Nanobody recognition of a Planctomycetota stress responsive protein

The target is a stress responsive protein from Planctomycetota, possibly a single domain of it. All structures and binding effects described here are computed, and none has been measured.

Target sequence: MSEKSVAHMVFFTLKEPSAVAIEKLVNSCQQHLTDHAGVTHFSVGPRGEEFTRPVNNQTYHAGLHVVFENKQAHDEYQVHPRHLAFIEENKASWEKVEIFDSYV

The binder is a nanobody, numbered sequentially along its chain rather than by an antibody convention.

Starting sequence: QVQLVESGGGLVQAGGSLRLSCAASGFTVSDYSIAWYRQAPGKEREWVAAIFSGDGSTKYADSVKGRFTISRDNAKNTVYLQMNSLKPEDTAVYYCYVGPYDFYWGQGTQVTVSA

Here is the predicted structure of the unmutated complex.
Amino acid sequence: MSEKSVAHMVFFTLKEPSAVAIEKLVNSCQQHLTDHAGVTHFSVGPRGEEFTRPVNNQTYHAGLHVVFENKQAHDEYQVHPRHLAFIEENKASWEKVEIFDSYV
Amino acid sequence: QVQLVESGGGLVQAGGSLRLSCAASGFTVSDYSIAWYRQAPGKEREWVAAIFSGDGSTKYADSVKGRFTISRDNAKNTVYLQMNSLKPEDTAVYYCYVGPYDFYWGQGTQVTVSA
Repeated sequence: MSEKSVAHMVFFTLKEPSAVAIEKLVNSCQQHLTDHAGVTHFSVGPRGEEFTRPVNNQTYHAGLHVVFENKQAHDEYQVHPRHLAFIEENKASWEKVEIFDSYV
Repeated sequence: QVQLVESGGGLVQAGGSLRLSCAASGFTVSDYSIAWYRQAPGKEREWVAAIFSGDGSTKYADSVKGRFTISRDNAKNTVYLQMNSLKPEDTAVYYCYVGPYDFYWGQGTQVTVSA
């Protein structure tokens, strides 16, 4: 069975969204969530506020986009100490976190 | 409600063995990746071992490779950490962890290894 890549897409809604709070979250993602084994794509940034069609979700503040070469890499990331540090640093600021995992 | 309860800690002489248990309720352990962490007084929390969802593959910190074995009993919904050839530097409170975004820790179980 061939291994499929996992696209792990995470959208954060902050309790108190300000430009500073969003930048802090984005920087924290870059600090803790880069350089994990088996990652083939990593990007993070604020929601593009100009994308306002009714089909665009406009309720989140930042998007994190990680593609893993396989499910094993995704699973190792989930329990990694740096990932835990990221959660502990930021969880109090989150109103909601929405996750979409797809095989690609 | 998700709950993790660690047990099996205690006092043991260097070179001895202990088996820790992490009994889970509120979720099925085989559906999640589960890790053991430990924390000694005045030290940062240290990742020890993980068992991954699905096939139950495992990974270990270098400091415990060859001495510790993580395993899973799906019928008992429990994850184990078999610790052999214990050293004083293994002294810590041991926690099991499932996460990340609605993450849960157990309360921990103390392991003390005397010289």

The site is largely helical, running from the target's K71 to K91, with a hydrophobic patch that includes V10, F12, W94, V97 and I99. The nanobody meets it with its framework and its CDR loops. Each step makes substitutions in the binder and compares the result with the working design, the best so far.

Step 1. Under S33H+F52N+S57D, interaction with the target is predicted to be strongly disfavoured. Originally, the binder's F52 lies against the target's Q72, D75 and E76, S57 hydrogen-bonds to Q72, and S33 grazes D75 and V79. The variant has no reliable placement, perhaps because it loses a ring and brings negative charge near acidic residues.

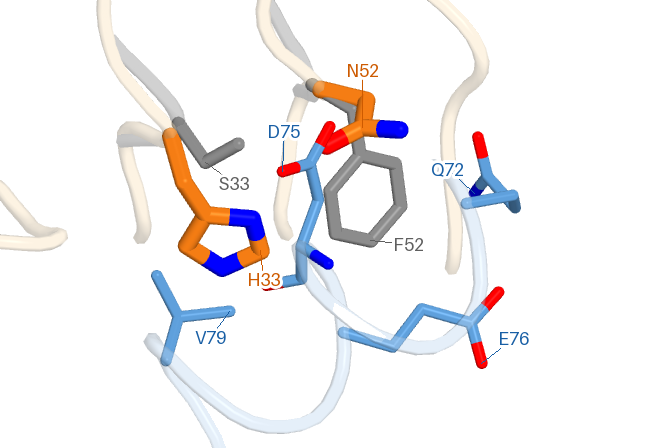
F52N and S33H near target Q72, D75, E76 and V79, with the variant laid onto the earlier pose, old side chains gray, new ones orange and target residues blue. Only one of the repeated predictions is pictured each time, with dashes for its possible hydrogen bonds; only those that persist from model to model count as bonds in the text.

Step 2. Y101K+F103L gives a much looser predicted binder than the working design. In CDR3, Y101 occupies the target's hydrophobic patch and F103 rests on target I87 and K91. No dependable complex emerges. Burying lysine's charge would be costly, though the two effects cannot be separated.

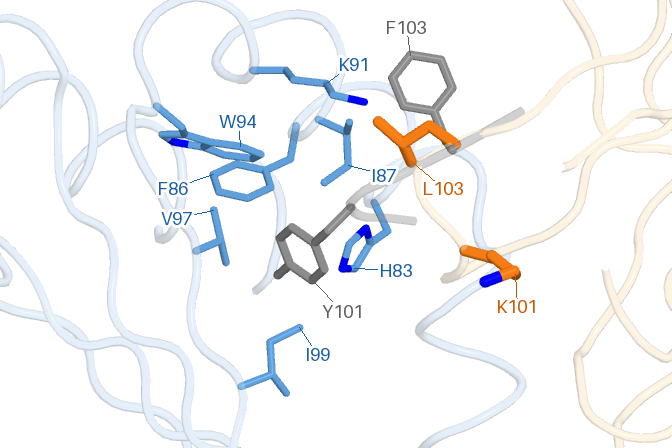
Y101K and F103L laid onto the earlier pose, near target I87, K91, W94 and V97.

Step 3. Set against the working design, F52Y is predicted to bind tighter. The CDR2 ring stays against target D75 and E76, though it leaves Q72. A hydroxyl may suit this polar surface, but no new hydrogen bond explains the gain. F52Y is carried forward.

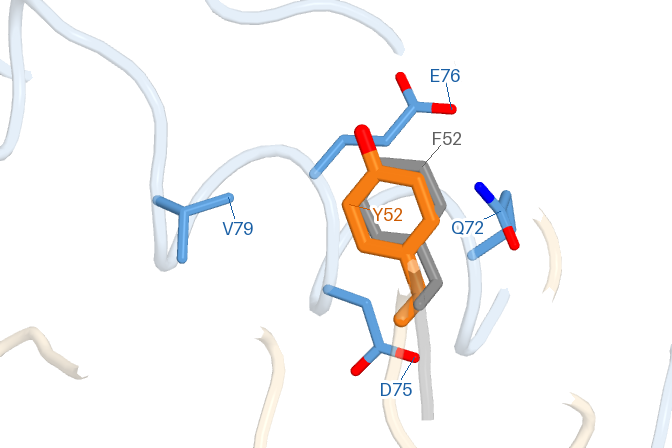
F52Y beside target Q72, D75 and E76.

Step 4. With S53A+K59R+G99S, predicted binding drops sharply. Alanine gives up the hydrogen bonds that the binder's S53 makes to target K71, a plausible cost. R59 keeps the salt bridge to target E76 but fits less closely. S99 makes no lasting contact, and Y101 loses touch with target F86.

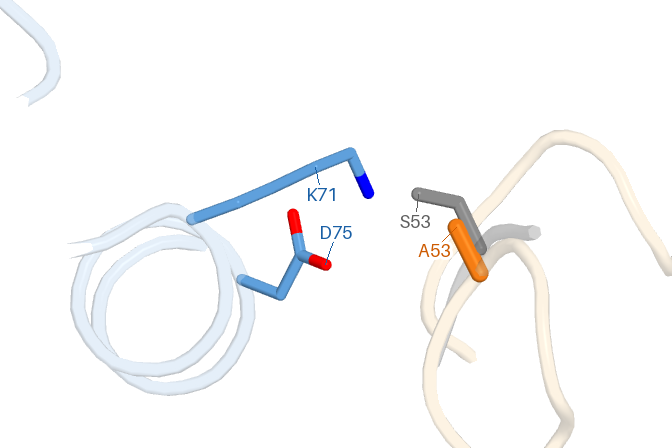
S53A beside target K71 and D75.

Step 5. With S53T+G54S, the binder is expected to engage the target more readily. Before, S53 bonds to target K71 and G54 has no steady partner. Now both CDR2 residues hydrogen-bond to K71 and D75. Hydroxyls can both accept from lysine and donate to aspartate, which probably helps. Both substitutions join the working design.

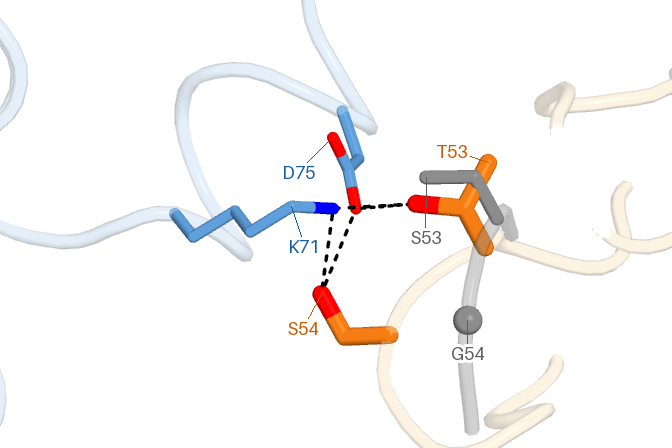
S53T and G54S beside target K71 and D75.

Step 6. S33K+Y97I+F103L is predicted to strongly disfavour the interaction. In the working design, S33 meets target V79, Y97 covers V79 and L84, and F103 covers I87 and K91. The variant cannot be placed with confidence, and either the lost rings or the added charge could be responsible.

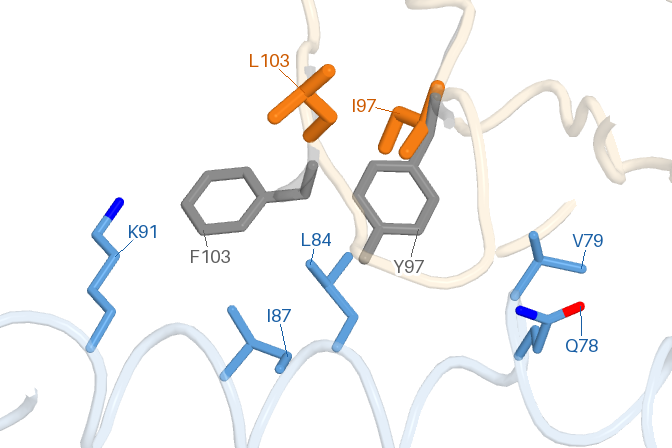
F103L and Y97I laid onto the earlier pose, near target V79, L84, I87 and K91.

Step 7. S33T+I34T+Y101F yields a far looser binder in the prediction. T33 preserves the contact with target V79, which position 34 no longer brushes. F101 stays in the hydrophobic patch but loses target V10 and F86. The missing hydroxyl may matter, although the CDR1 changes could contribute.

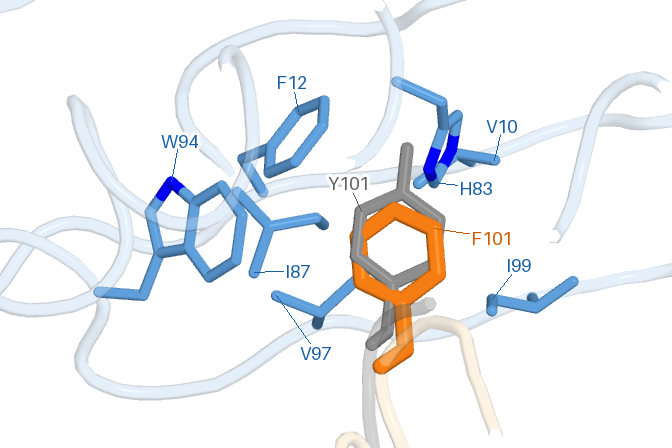
Y101F among target V10, F12, H83 and W94.

Step 8. Relative to the working design, S33H+Y97H+Y101W is predicted to bind far more weakly. It alters the side chains facing target V79, L84 and the hydrophobic patch, and no trustworthy arrangement results. Keeping rings at binder positions 97 and 101 is not enough in this combination.

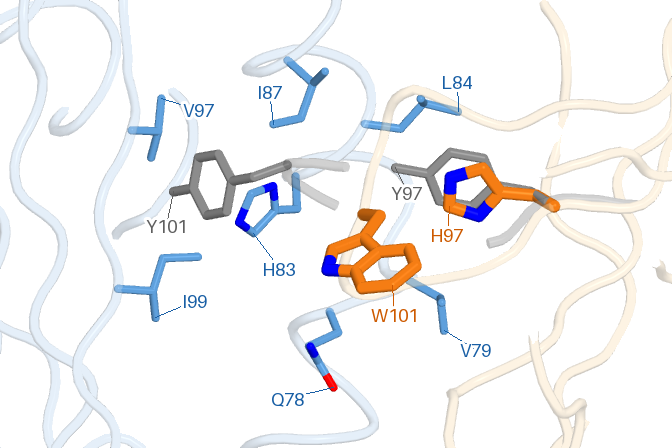
Y101W and Y97H laid onto the earlier pose, near target V79, H83, L84 and V97.

Step 9. With Y52N+Y101F, computed binding falls steeply. Where Y52 lies firmly against target Q72, D75 and E76, asparagine only skims them. F101 retains target I87, W94, V97 and I99 but loses V10, F12, H83 and F86. Separate regions of the interface thus loosen together.

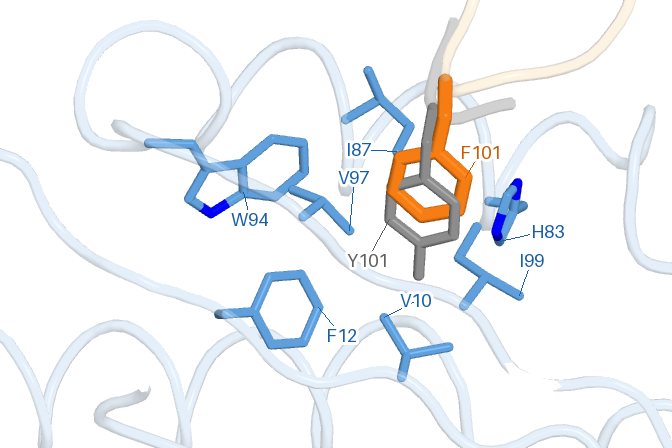
Y101F among target F12, H83, I87 and W94.

Step 10. Carrying Y52S, the binder is expected to engage the target far less readily. Serine keeps a hydroxyl but removes the ring that covers target Q72, D75 and E76, and the binding mode becomes uncertain. This lone substitution suggests that the broad aromatic face is what position 52 chiefly supplies.

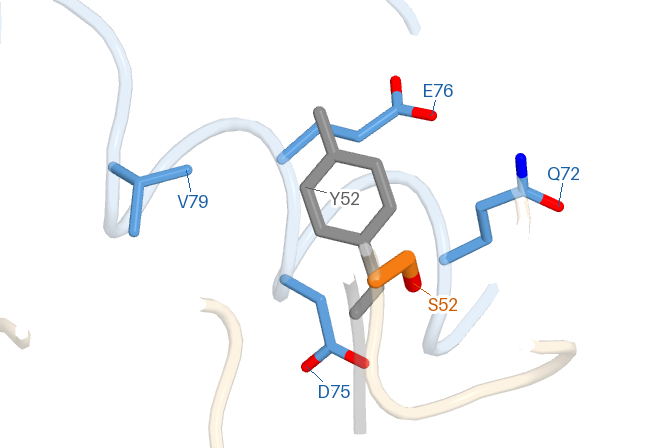
Y52S beside target Q72, D75 and E76.

Step 11. Under Y97R, the modelled interaction is heavily disfavoured. A flexible, charged chain replaces the binder's ring on target V79 and L84, and no convincing complex forms. These nonpolar neighbours probably offer little compensation for burying a charge.

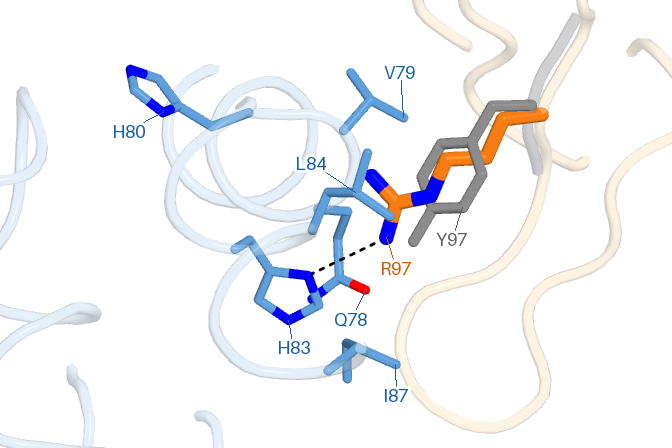
Y97R near target V79, H80 and L84.

Step 12. S33H+S54Y+Y101M makes a much looser predicted binder. It removes the small side chain bonded to target K71 and D75, adds bulk beside V79, and takes the ring out of the hydrophobic patch. The variant finds no dependable position, and no single cause can be assigned.

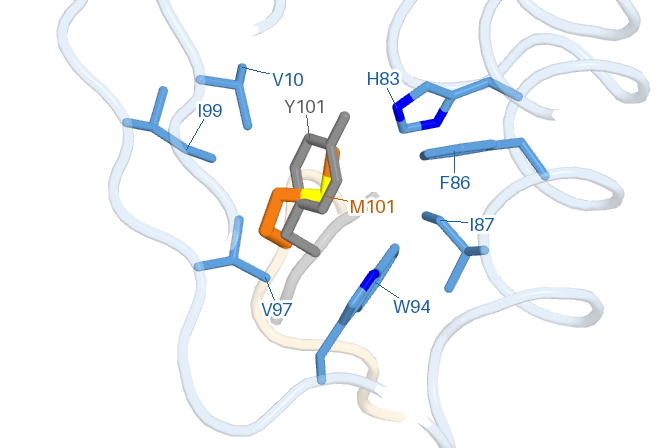
Y101M among target H83, F86, W94 and V97.

Step 13. Compared with the working design, Y101W is predicted to bind more weakly. Tryptophan reaches the same target residues as tyrosine, and the binder's S54 even gains a hydrogen bond to target Q72. The contacts do not explain the loss, though the larger ring may fit less comfortably.

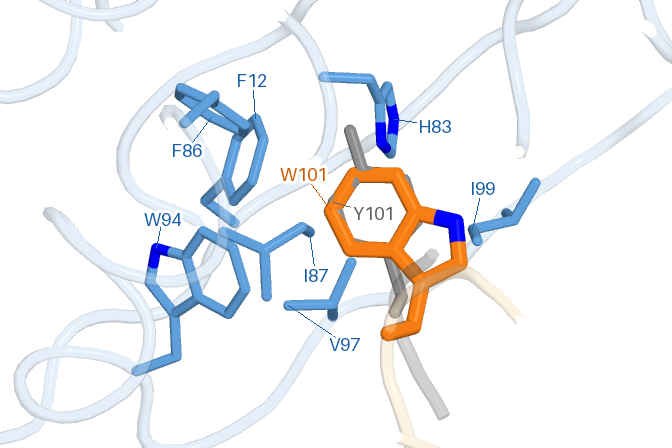
Y101W among target F12, H83, F86 and W94.

Step 14. With G99Y+F103N, predicted binding declines sharply. Unlike glycine, Y99 presses against target H83 and I87, but the binder's P100 loses both of these, along with Q78. N103 keeps target I87 and loses K91. The new ring appears to displace existing CDR3 contacts rather than add to them.

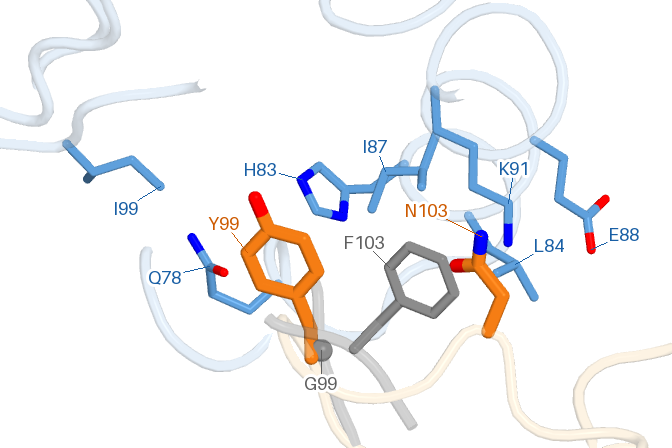
F103N and G99Y near target H83, I87 and K91, with the old binder laid onto the new pose.

Step 15. With P100I, the binder is expected to associate less readily. Proline nestles against target Q78, H83 and I87, whereas isoleucine only brushes I87. A new hydrogen bond from binder S54 to target Q72 does not compensate. Proline's compact ring probably both fits the surface and shapes CDR3.

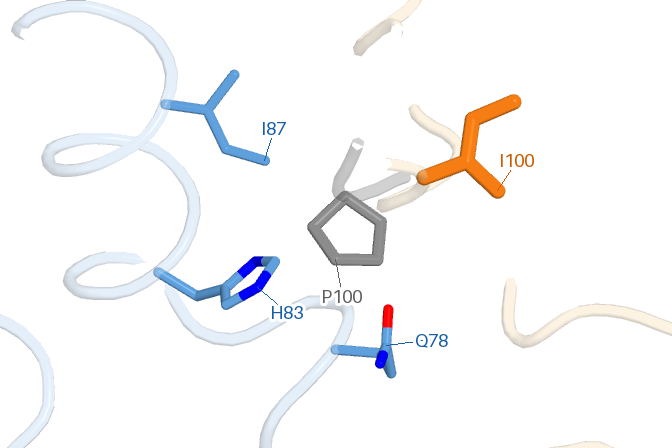
P100I beside target Q78, H83 and I87.

Step 16. I34P+Y97N+F103E is computed to strongly disfavour the interaction. Polar side chains replace the rings on target V79, L84, I87 and K91, and the complex is left ill-defined. Lost nonpolar cover is a likely cause, and proline may also distort the backbone at binder position 34.

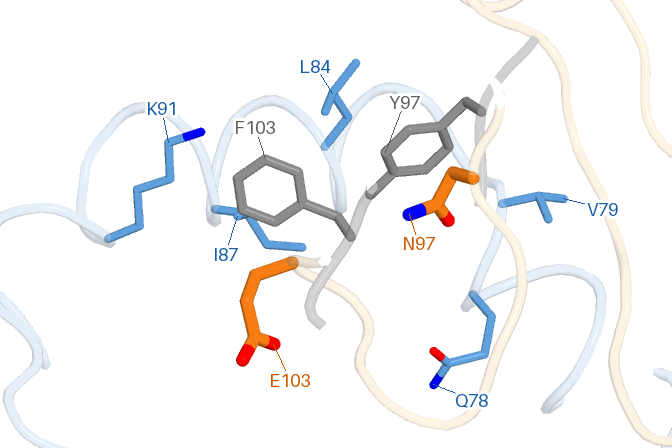
F103E and Y97N near target V79, L84, I87 and K91.

Step 17. K59Y+Y97W+Y101W produces a far looser predicted binder. Tyrosine cannot reproduce K59's salt bridge to target E76, and both CDR3 rings grow larger. No reliable placement is found. Since Y101W alone costs less, the other substitutions probably add to the damage.

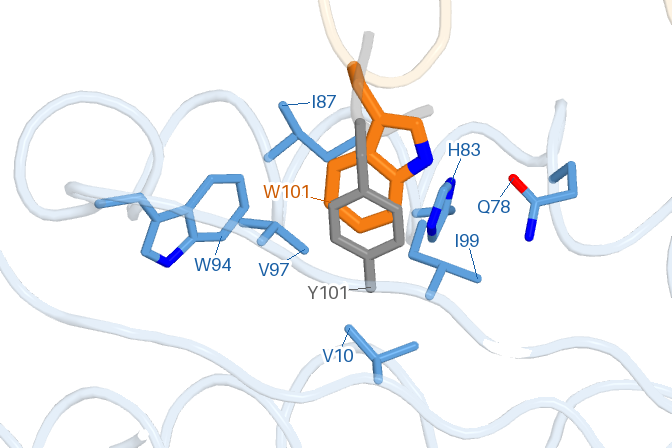
Y101W among target H83, I87, W94 and V97.

Step 18. Against the working design, S33N+S54T+F103H is predicted to bind tighter. In CDR1, N33 trades serine's contact with target V79 for hydrogen bonds to D75 and Q78. T54 keeps the bonds to K71 and D75 and adds a backbone hydrogen bond with D75. H103 still covers I87 and K91, while Y52 slips off Q72. The richer polar network plausibly explains the gain, though no substitution is isolated. All three are carried forward.

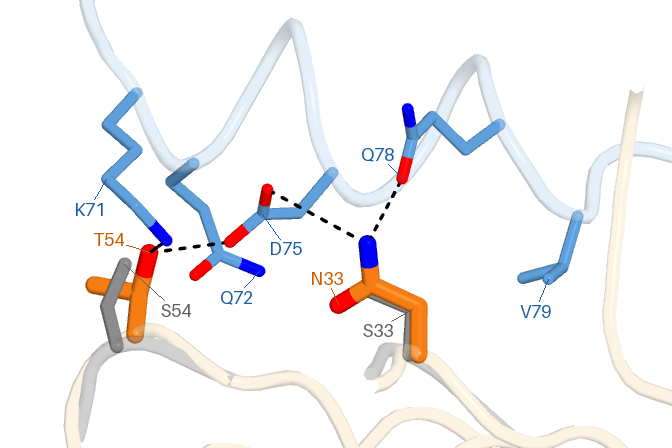
S54T and S33N beside target K71, D75 and Q78.

Step 19. With Y97F, predicted binding goes down steeply. Phenylalanine covers target V79 and L84 just as tyrosine does, although the binder's Y101 loses target F86. The hydroxyl seems to matter, yet it makes no identified hydrogen bond to the target, so the contacts leave the size of the loss unexplained.

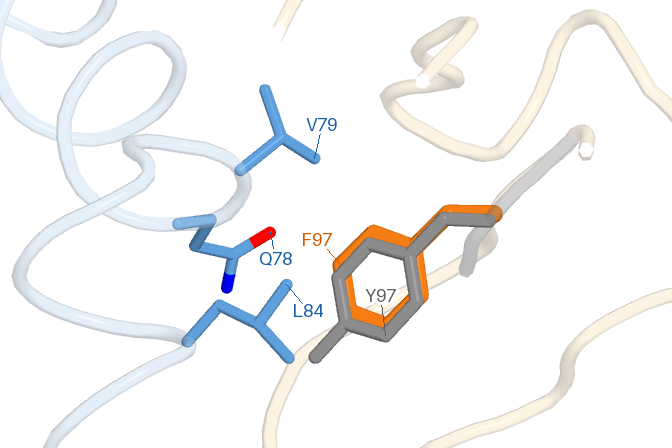
Y97F beside target Q78, V79 and L84.

The best design is that of step 18, which carries S33N+F52Y+S53T+S54T+F103H in terms of the substitutions as they were last made, position 54 having begun as glycine. It has a confidently modelled interface and is predicted to bind far better than the starting nanobody.

Final sequence: QVQLVESGGGLVQAGGSLRLSCAASGFTVSDYNIAWYRQAPGKEREWVAAIYTTDGSTKYADSVKGRFTISRDNAKNTVYLQMNSLKPEDTAVYYCYVGPYDHYWGQGTQVTVSA

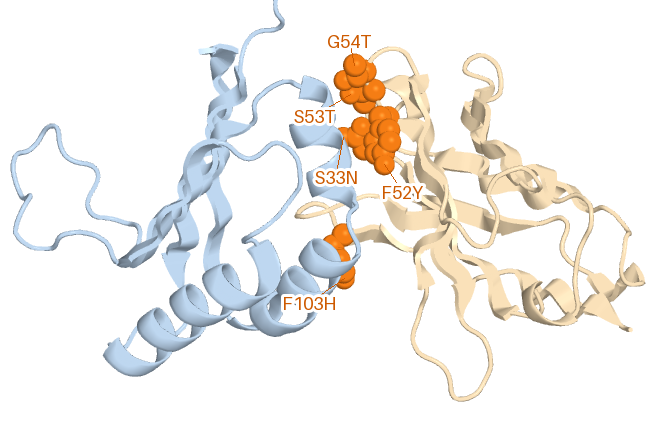
The whole final complex, with the target pale blue, the binder pale orange and side chains that differ from the start as orange spheres.

At the polar end of the site, the predictions favour compact, neutral hydrogen-bonding side chains: the binder's N33, T53 and T54 around the target's K71, D75 and Q78. Beside them, position 52 needs a ring, preferably tyrosine, over target D75 and E76. The binder retains S57, bonded to target Q72, and K59, paired with E76.

On the nonpolar surface, the predictions favour tyrosine at binder position 97 over target V79 and L84, proline at 100, and tyrosine at 101 in the hydrophobic patch. Position 103 accommodates phenylalanine or histidine against target I87 and K91. The binder's A35, Y37, W47 and W105 provide further contact along target V79, P81 and L84, and R45 pairs with E88, though none of these is varied.

The predictions argue most directly against serine at binder position 52, arginine or even phenylalanine at 97, isoleucine at 100 and tryptophan at 101. Histidine or lysine at 33 and side chains added at 99 also fare poorly, but are seen only alongside other substitutions.